# Nanobody design against a bacterial coiled coil domain-containing protein

Target, a coiled coil domain-containing protein from Bacteria: MDKKEYEQKMEKRLHDMDVEIGRMNAKADAAGADVRAGYQKEIRYLRERRQALKAKLNELRSSGTDAWQDIKLGTEQAWNDLSRAVKSAWSKFR

Starting nanobody (VHH), numbered sequentially along the chain: QVQLQESGGGLVQAGGSLRLSCAASGNSFDRYVMGWYRQAPGKEREFVAAIDYDGITYYADSVKGRFTISRDNAKNTVYLQMNSLKPEDTAVYYCASFMGMYWGQGTQVTVSS

In silico complex, binder last:
């Protein structure tokens, strides 16, 4: 997989997670006032992880084709962190 | 970047109806959760309704059964049908995209008793 293909794969992953975070946000905002603040705190955490992944993707895009492999490793870590956090958050939003 | 433009607000008597529209321009309207918030004078902004790309809807308890959110992805537009309006519904209504939390400028809804 070349750098450009990896960037496109990661862009799709980020977009799909943004859709899921949006769904959780709507559900959290519809929740009763007593629990809403806790759910909103979870949403802020997910958006922080999303921002970390976006920053890695921007770093990847600005890298040369010879240097991108190390950035790819950190990008995969940020993706795994976000993906795990989203799955954990959904279990709490039942 | 998403730009949101609300319309359809106005003055209505209690028990009446209004339909708000929100036209979106920019990327990926059809992929995002869209919604409505409102803010009455001296109160915090509160959630009203949201609809996701698949058409799943979410409502605040205070508006369930009276308000209906819908979307027309071909027109990049979200609608809020407000029936059985009450003075308590008086507020500025804001269209929102949950992607990056973009907001429109708001449209005033005033419900007189």
């Amino acid at each position: 997989m070349d750098k450009k293909e990896y960037e496109q794969k990661m862009e799709k992953r980020l977009h799909d997670m943004d859709v899921e975070i949006g769904r959780m946000n709507a559900k959290a905002d519809a929740a009763g006032a007593d629990v809403r603040a806790g759910y909103q705190k979870e949403i802020r955490y997910l958006r922080e992880r999303r921002q970390a992944l976006k920053a890695k993707l921007n770093e990847l895009r600005s890298s040369g084709t010879d240097a991108w492999q190390d950035i790819k490793l950190g990008t995969e870590q940020a993706w795994n962190d976000l993906s795990r956090a989203v799955k954990s958050a959904w279990s709490k939003f039942r | 970047q998403v730009q949101l433009q609300e319309s359809g607000g106005g003055l209505v008597q209690a028990g009446g109806s209004l339909r708000l529209s929100c036209a979106a321009s920019g990327n990926s309207f059809d992929r995002y959760v869209m919604g409505w918030y409102r803010q009455a004078p001296g109160k915090e902004r509160e959630f009203v309704a949201a609809i996701d790309y698949d058409g799943i809807t979410y409502y605040a308890d205070s508006v369930k059964g009276r308000f209906t959110i819908s979307r027309d992805n071909a027109k990049n537009t979200v609608y809020l049908q407000m029936n059985s309006l009450k003075p308590e519904d008086t507020a500025v209504y804001y269209c929102a995209s949950f992607m990056g939390m973009y907001w429109g400028q708001g449209t005033q809804v005033t419900v007189s008793s």

All structures and effects on binding described here are computer predictions, not measurements.

## CDR2 and CDR3 around target Ala26

The first candidate changes the binder's tyrosine 58 to phenylalanine, and computed binding goes down. In the parent sequence, meaning the best design so far, this CDR2 tyrosine lies against target Ala26 and Lys27. The substitution removes only a hydroxyl, which suggests that the ring's polar tip matters, but the candidate cannot be placed reliably enough to show why. Tyr58 stays.

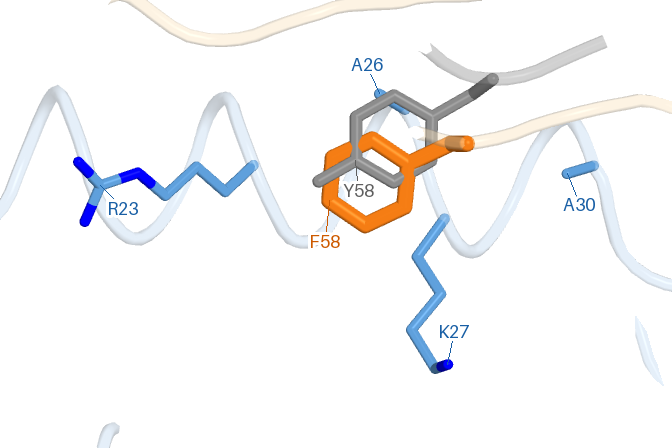
Tyrosine 58 to phenylalanine, with the old side chain in gray, the new one in orange, and target Arg23, Ala26, Lys27 and Ala30 in blue. Each close-up shows one of several predicted models, with close polar atoms joined by dashes; only those that persist from model to model count as bonds in the text.

In CDR3, phenylalanine 98 to leucine together with methionine 99 to alanine is predicted to be advantageous. Phe98 rests on target Gly22, Asn25 and Ala26 and makes a backbone hydrogen bond to Arg47. Leu98 keeps that bond and the Ala26 contact, and adds a backbone bond to Asn25. Ala99 still meets target Asp18 and gains its own backbone bond to Arg47. In CDR1, Phe29 settles against target Leu14 and His15, Arg31 leaves His15, and Asp30 approaches the like charge of target Asp18. Smaller side chains may let the CDR3 backbone sit closer, though neither substitution can be credited alone. Both are carried forward.

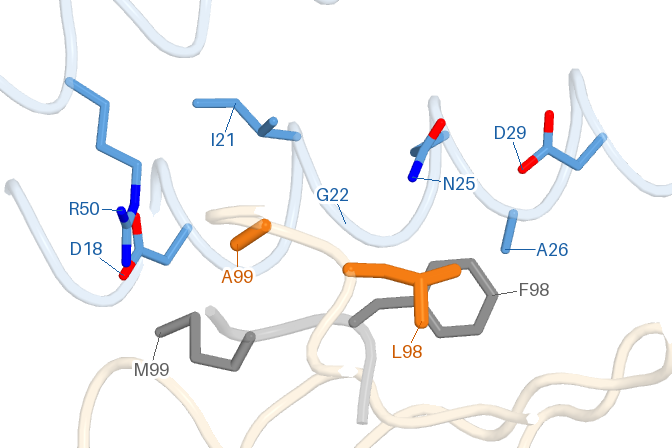
Phenylalanine 98 to leucine and methionine 99 to alanine, with target Asp18, Gly22, Asn25 and Ala26.

## The CDR loops along the target helices

The next candidate combines aspartate 30 to serine, isoleucine 56 to threonine, glycine 100 to valine and methionine 101 to glycine. Computed binding is about the same. Ser30 gives up salt bridges to target Arg50 and Lys54 but also ends the like-charge pairing with Asp18. Val100 gains packing on target Arg50, while Gly101 loses most of the contact with Arg47. Binder position 56 has no lasting contact either way. Gains and losses may cancel, and the parent sequence is retained.

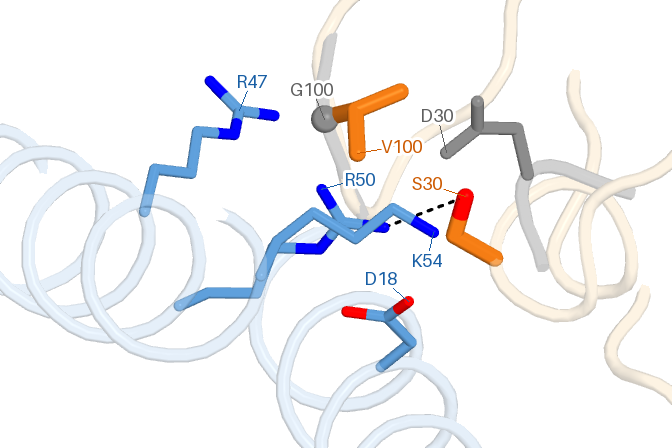
Aspartate 30 to serine and glycine 100 to valine, with target Asp18, Arg47, Arg50 and Lys54.

Changing phenylalanine 29 to valine, valine 33 to tyrosine, leucine 98 to glutamine and glycine 100 to glutamate is predicted to be severely damaging. In the parent sequence, Phe29 covers target Glu11, Leu14 and His15, Val33 sits over target Gly22, and Leu98 meets target Ala26. Tyrosine could crowd the close approach that Gly22 allows, and glutamine puts a polar group against a methyl. With no dependable structure for this rejected candidate, these remain guesses.

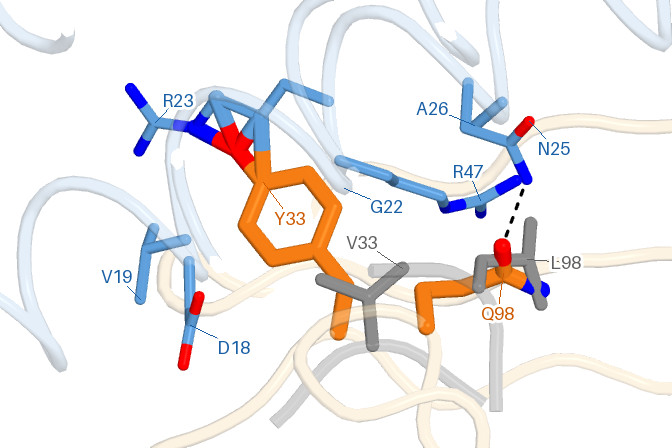
Valine 33 to tyrosine and leucine 98 to glutamine, with target Gly22, Arg23, Asn25 and Ala26.

## CDR2 facing target Arg23 and Lys27

With tyrosine 58 to glutamate alone, computed binding drops sharply. A carboxylate might seem a good partner for target Lys27, but it replaces the ring that lies on that residue and Ala26. No reliable complex is predicted. The patch probably needs broad packing more than an opposite charge, and the tyrosine is kept.

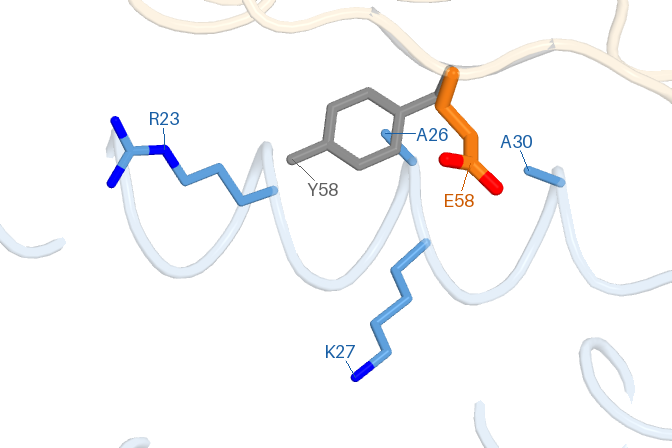
Tyrosine 58 to glutamate, overlaid on the parent pose beside target Arg23, Ala26, Lys27 and Ala30.

A candidate carrying aspartate 30 to leucine, tyrosine 32 to lysine, aspartate 52 to leucine and tyrosine 58 to alanine is far inferior by the score. It removes the charges that pair Asp30 with target Arg50 and Lys54, and Asp52 with target Arg23. It also removes the rings of Tyr32, on target His15 and Val19, and Tyr58. Its placement is uncertain, the loss cannot be assigned to one substitution, and none is adopted.

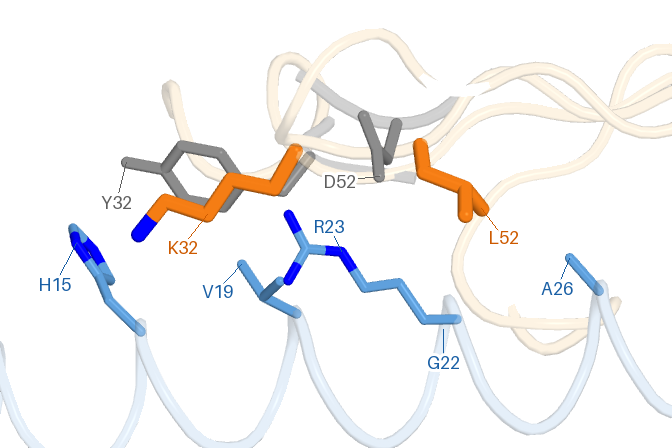
Tyrosine 32 to lysine and aspartate 52 to leucine, overlaid on the parent pose near target His15, Val19 and Arg23.

Phenylalanine 29 to lysine, aspartate 52 to tryptophan, tyrosine 58 to glutamate and glycine 100 to tryptophan together send computed binding far down. Glu58 is already damaging alone, and Trp52 cannot keep the salt bridge to target Arg23. There is no trustworthy structure from which to judge Lys29 or Trp100, and the parent sequence stands.

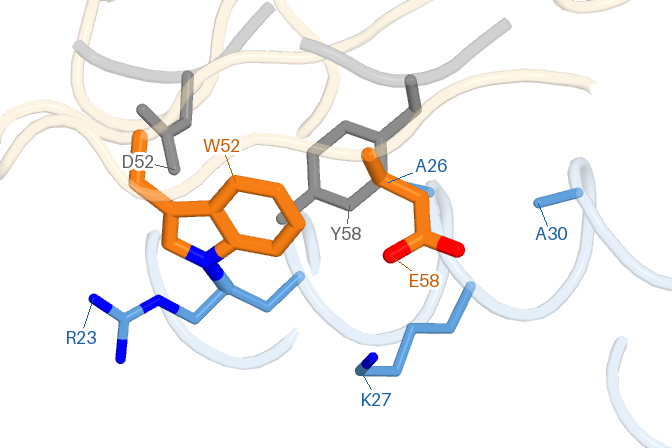
Tyrosine 58 to glutamate and aspartate 52 to tryptophan, with target Arg23, Ala26, Lys27 and Ala30.

## CDR3, CDR2 and the target arginines

Methionine 101 to tyrosine is predicted to be tolerated, with no clear gain. The methionine leans on target Arg47, whereas the tyrosine leans on Arg50. In CDR1, Phe29 leaves target Leu14 and His15, and Asp30 moves away from target Asp18. Binder Arg31 reaches His15 and forms a salt bridge with target Asp16, but comes near the positive Lys12. The exchange appears roughly even, so Met101 remains.

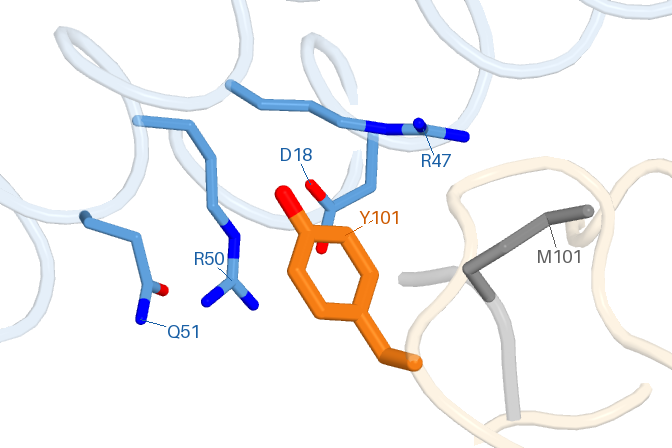
Methionine 101 to tyrosine, with the old binder overlaid on the new pose near target Asp18, Arg47, Arg50 and Gln51.

When alanine 50 to threonine, tyrosine 58 to glycine, glycine 100 to phenylalanine and tyrosine 102 to leucine are combined, computed binding falls steeply. Binder Ala50, Gly100 and Tyr102 only graze the target in the parent sequence. Removing the Tyr58 side chain is therefore a plausible cause, although the candidate has no credible docked model to confirm it. The set is discarded.

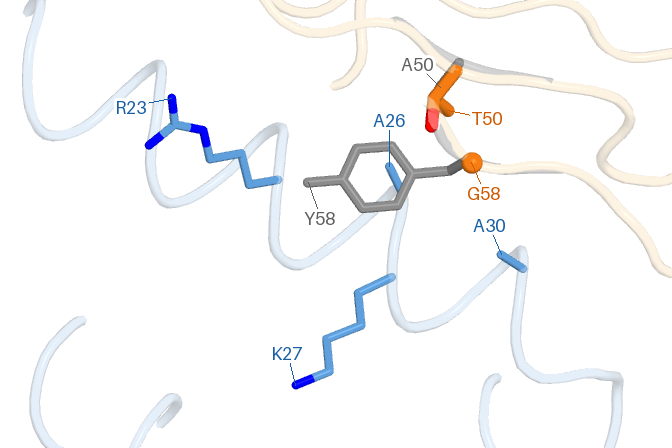
Tyrosine 58 to glycine and alanine 50 to threonine, overlaid on the parent pose by target Arg23, Ala26, Lys27 and Ala30.

Another candidate brings alanine 50 to leucine, tyrosine 53 to leucine, tyrosine 59 to arginine and leucine 98 to phenylalanine. It is much inferior by the score and is dropped. The three CDR2 residues have little or no target contact in the parent sequence, while Phe98 undoes half of the earlier CDR3 change. Extra bulk at binder positions 50 and 98 may crowd target Ala26, but the complex is too uncertain to tell.

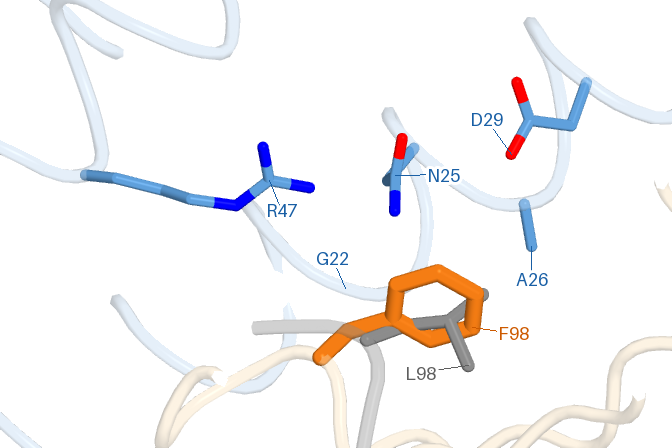
Leucine 98 to phenylalanine, overlaid on the parent pose among target Gly22, Asn25, Ala26, Asp29 and Arg47.

Aspartate 52 to glutamate, in CDR2, makes computed binding go up. Both acids lie against target Arg23 and form a salt bridge with it, so the extra methylene may simply allow the pairing at a more comfortable distance. In CDR1, Arg31 gains contact with target His15 and Tyr32 with target Asp18, while Phe29 leaves Leu14 and His15. Binder Asp30 no longer sits close to Asp18, which may ease repulsion. Glu52 enters the parent sequence.

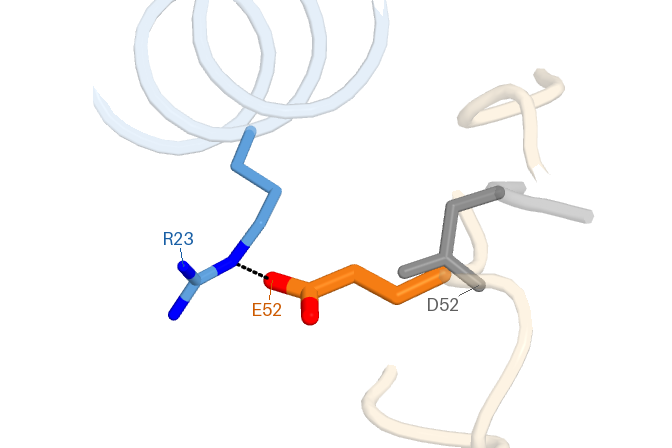
Aspartate 52 to glutamate beside target Arg23.

Asparagine 27 to glutamine, aspartate 30 to serine, glycine 100 to valine and methionine 101 to serine yield a candidate that is superior by the score. Ser101 hydrogen-bonds to target Arg47 where methionine only packed, and Leu98 recovers a backbone bond to target Asn25. Gln27 has no stable contact, and Ser30 and Val100 only brush the target. A hydroxyl suits arginine's polar end, so Ser101 is a plausible contributor, but it is not tested alone. All four are carried forward.

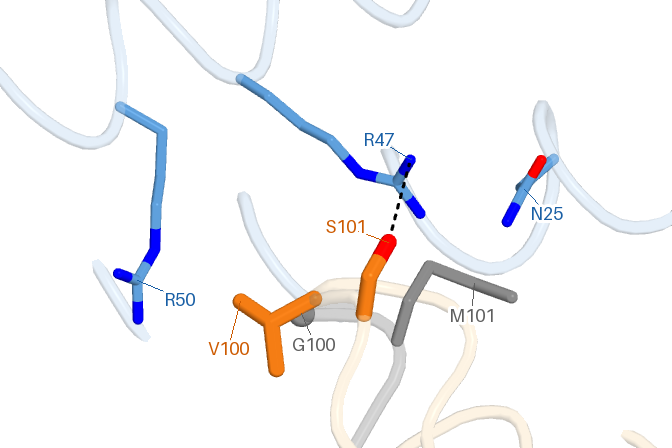
Methionine 101 to serine and glycine 100 to valine, with target Asn25, Arg47 and Arg50.

## CDR1 around target His15

Serine 28 to threonine leaves computed binding essentially unchanged. The serine makes no lasting contact and the threonine just reaches target His15, so the added methyl probably buries little surface. The parent sequence keeps Ser28.

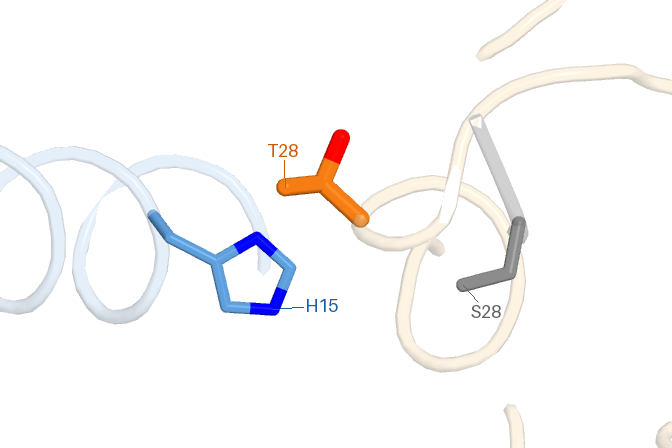
Serine 28 to threonine near target His15, with the old binder overlaid on the new pose.

Arginine 31 to isoleucine is predicted to be advantageous. Arg31 rests on target His15, yet Ile31 has no persistent contact, so the benefit appears indirect. Binder Phe29 now covers His15 and Asp18, and Tyr32 shifts from those residues to target Val19, while Leu98 loses its bond to target Asn25. Removing the arginine may free the two aromatic rings to fit the helix better. Ile31 joins the parent sequence.

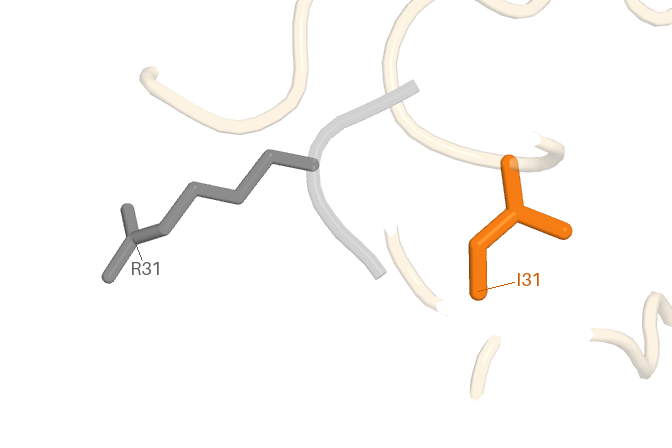
Arginine 31 to isoleucine, with the old binder overlaid on the new pose and no target residue near enough to draw.

For phenylalanine 29 to histidine, computed binding goes far down. Histidine touches the same target residues, His15 and Asp18, so its list of neighbors does not explain the loss. In CDR3, Leu98 trades packing on target Gly22 for the Asn25 bond, and Ser101 gains packing on target Arg47. The smaller, more polar ring may be less favorable to bury. Phe29 stays.

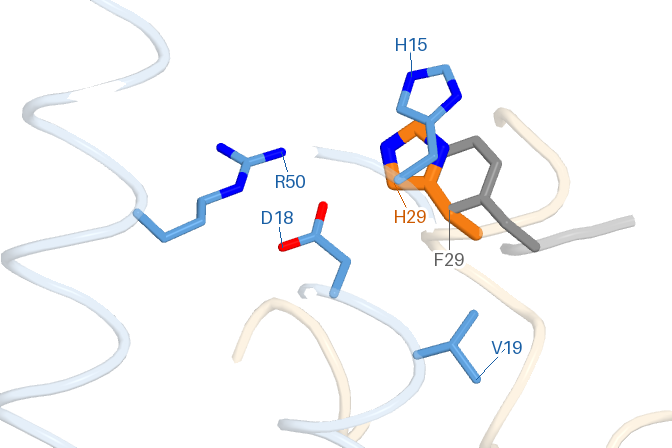
Phenylalanine 29 to histidine, with target His15, Asp18, Val19 and Arg50.

Glutamine 27 to glutamate with tyrosine 32 to histidine is predicted to be tolerated, leaving the candidate level with the parent sequence. Binder position 27 skims target His15 either way, and His32 lies on target Val19 as the tyrosine does. Position 32 seems less particular about its ring than position 29. Neither substitution is carried forward.

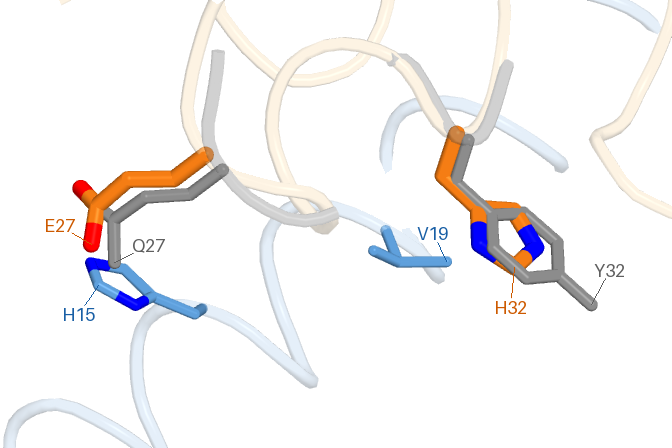
Tyrosine 32 to histidine and glutamine 27 to glutamate, with target His15 and Val19.

## Aromatic contacts in CDR2 and CDR1

Tyrosine 58 to tryptophan is far inferior by the score. Tyr58 now spans target Ala26, Lys27 and Ala30, and tryptophan keeps only the first two. Packing is also lost between Phe29 and target Asp18, Val33 and target Arg23, and Leu98 and target Gly22, although Leu98 regains its Asn25 bond. The larger ring may shift the whole binding face, and it is not kept.

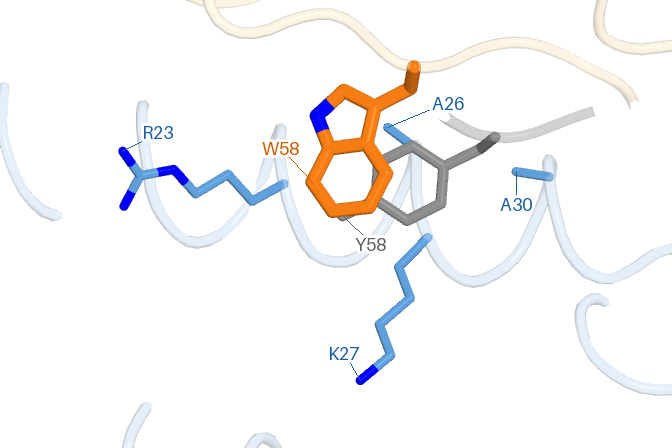
Tyrosine 58 to tryptophan, with target Arg23, Ala26, Lys27 and Ala30.

Phenylalanine 29 to methionine is predicted to be strongly damaging. Methionine keeps target His15 but exchanges Asp18 for Val19, and binder Val33 loses target Arg23. A Leu98 bond to target Asn25 and Ser101 packing on target Arg47 do not compensate. Taken with the histidine result, this suggests that the site needs a side chain both aromatic and nonpolar. The parent sequence is unchanged.

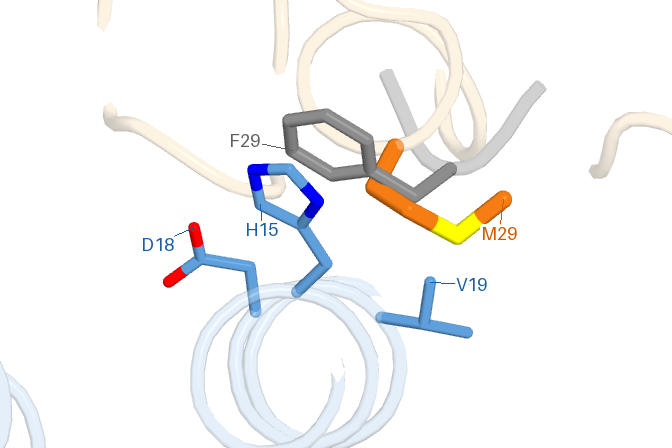
Phenylalanine 29 to methionine, with target His15, Asp18 and Val19.

## The whole interface

The best design is the candidate that introduces Ile31, and it also carries Gln27, Ser30, Glu52, Leu98, Ala99, Val100 and Ser101. Its computed binding is far above that of the starting nanobody, and its interface is predicted with confidence.

Final sequence: QVQLQESGGGLVQAGGSLRLSCAASGQSFSIYVMGWYRQAPGKEREFVAAIEYDGITYYADSVKGRFTISRDNAKNTVYLQMNSLKPEDTAVYYCASLAVSYWGQGTQVTVSS

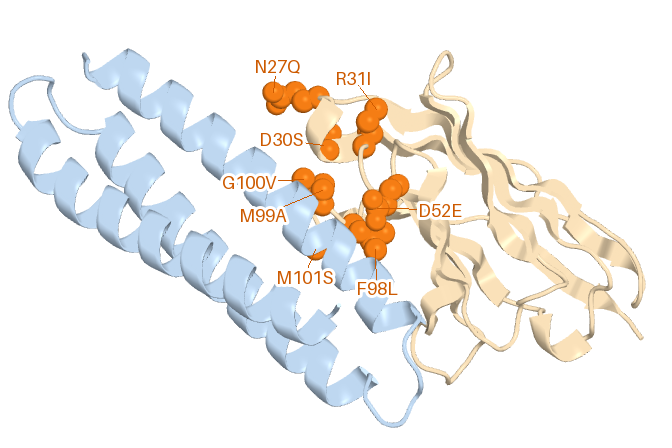
The final complex, with the target in pale blue, the binder in pale orange, and side chains that differ from the start as orange spheres.

The predictions favor a binder that covers the helical face from target His15 to Ala30, with Phe29 on His15 and Asp18 at one end and Tyr58 on Ala26, Lys27 and Ala30 at the other. Between them, the favored design has a ring at position 32 on target Val19, a compact Val33 over target Gly22 and Arg23, and an acid at position 52, preferably glutamate, paired with Arg23. The framework contributes too, though these positions are never varied: binder Tyr37 hydrogen-bonds to target Asp29, and binder Phe47 lies on target Asp29 and Ala30.

In CDR3, the predictions favor modest side chains, tested only in combination. Leu98 covers target Gly22, Asn25 and Ala26 and bonds through its backbone to Arg47, while Ala99 meets target Asp18. Binder positions 27, 28, 30 and 101 appear more permissive. The changes to avoid are histidine or methionine at position 29 and replacement of Tyr58, even by another aromatic. On the weaker evidence of combined substitutions, the predictions also disfavor removing the acid at position 52 or adding bulk at positions 33 and 50.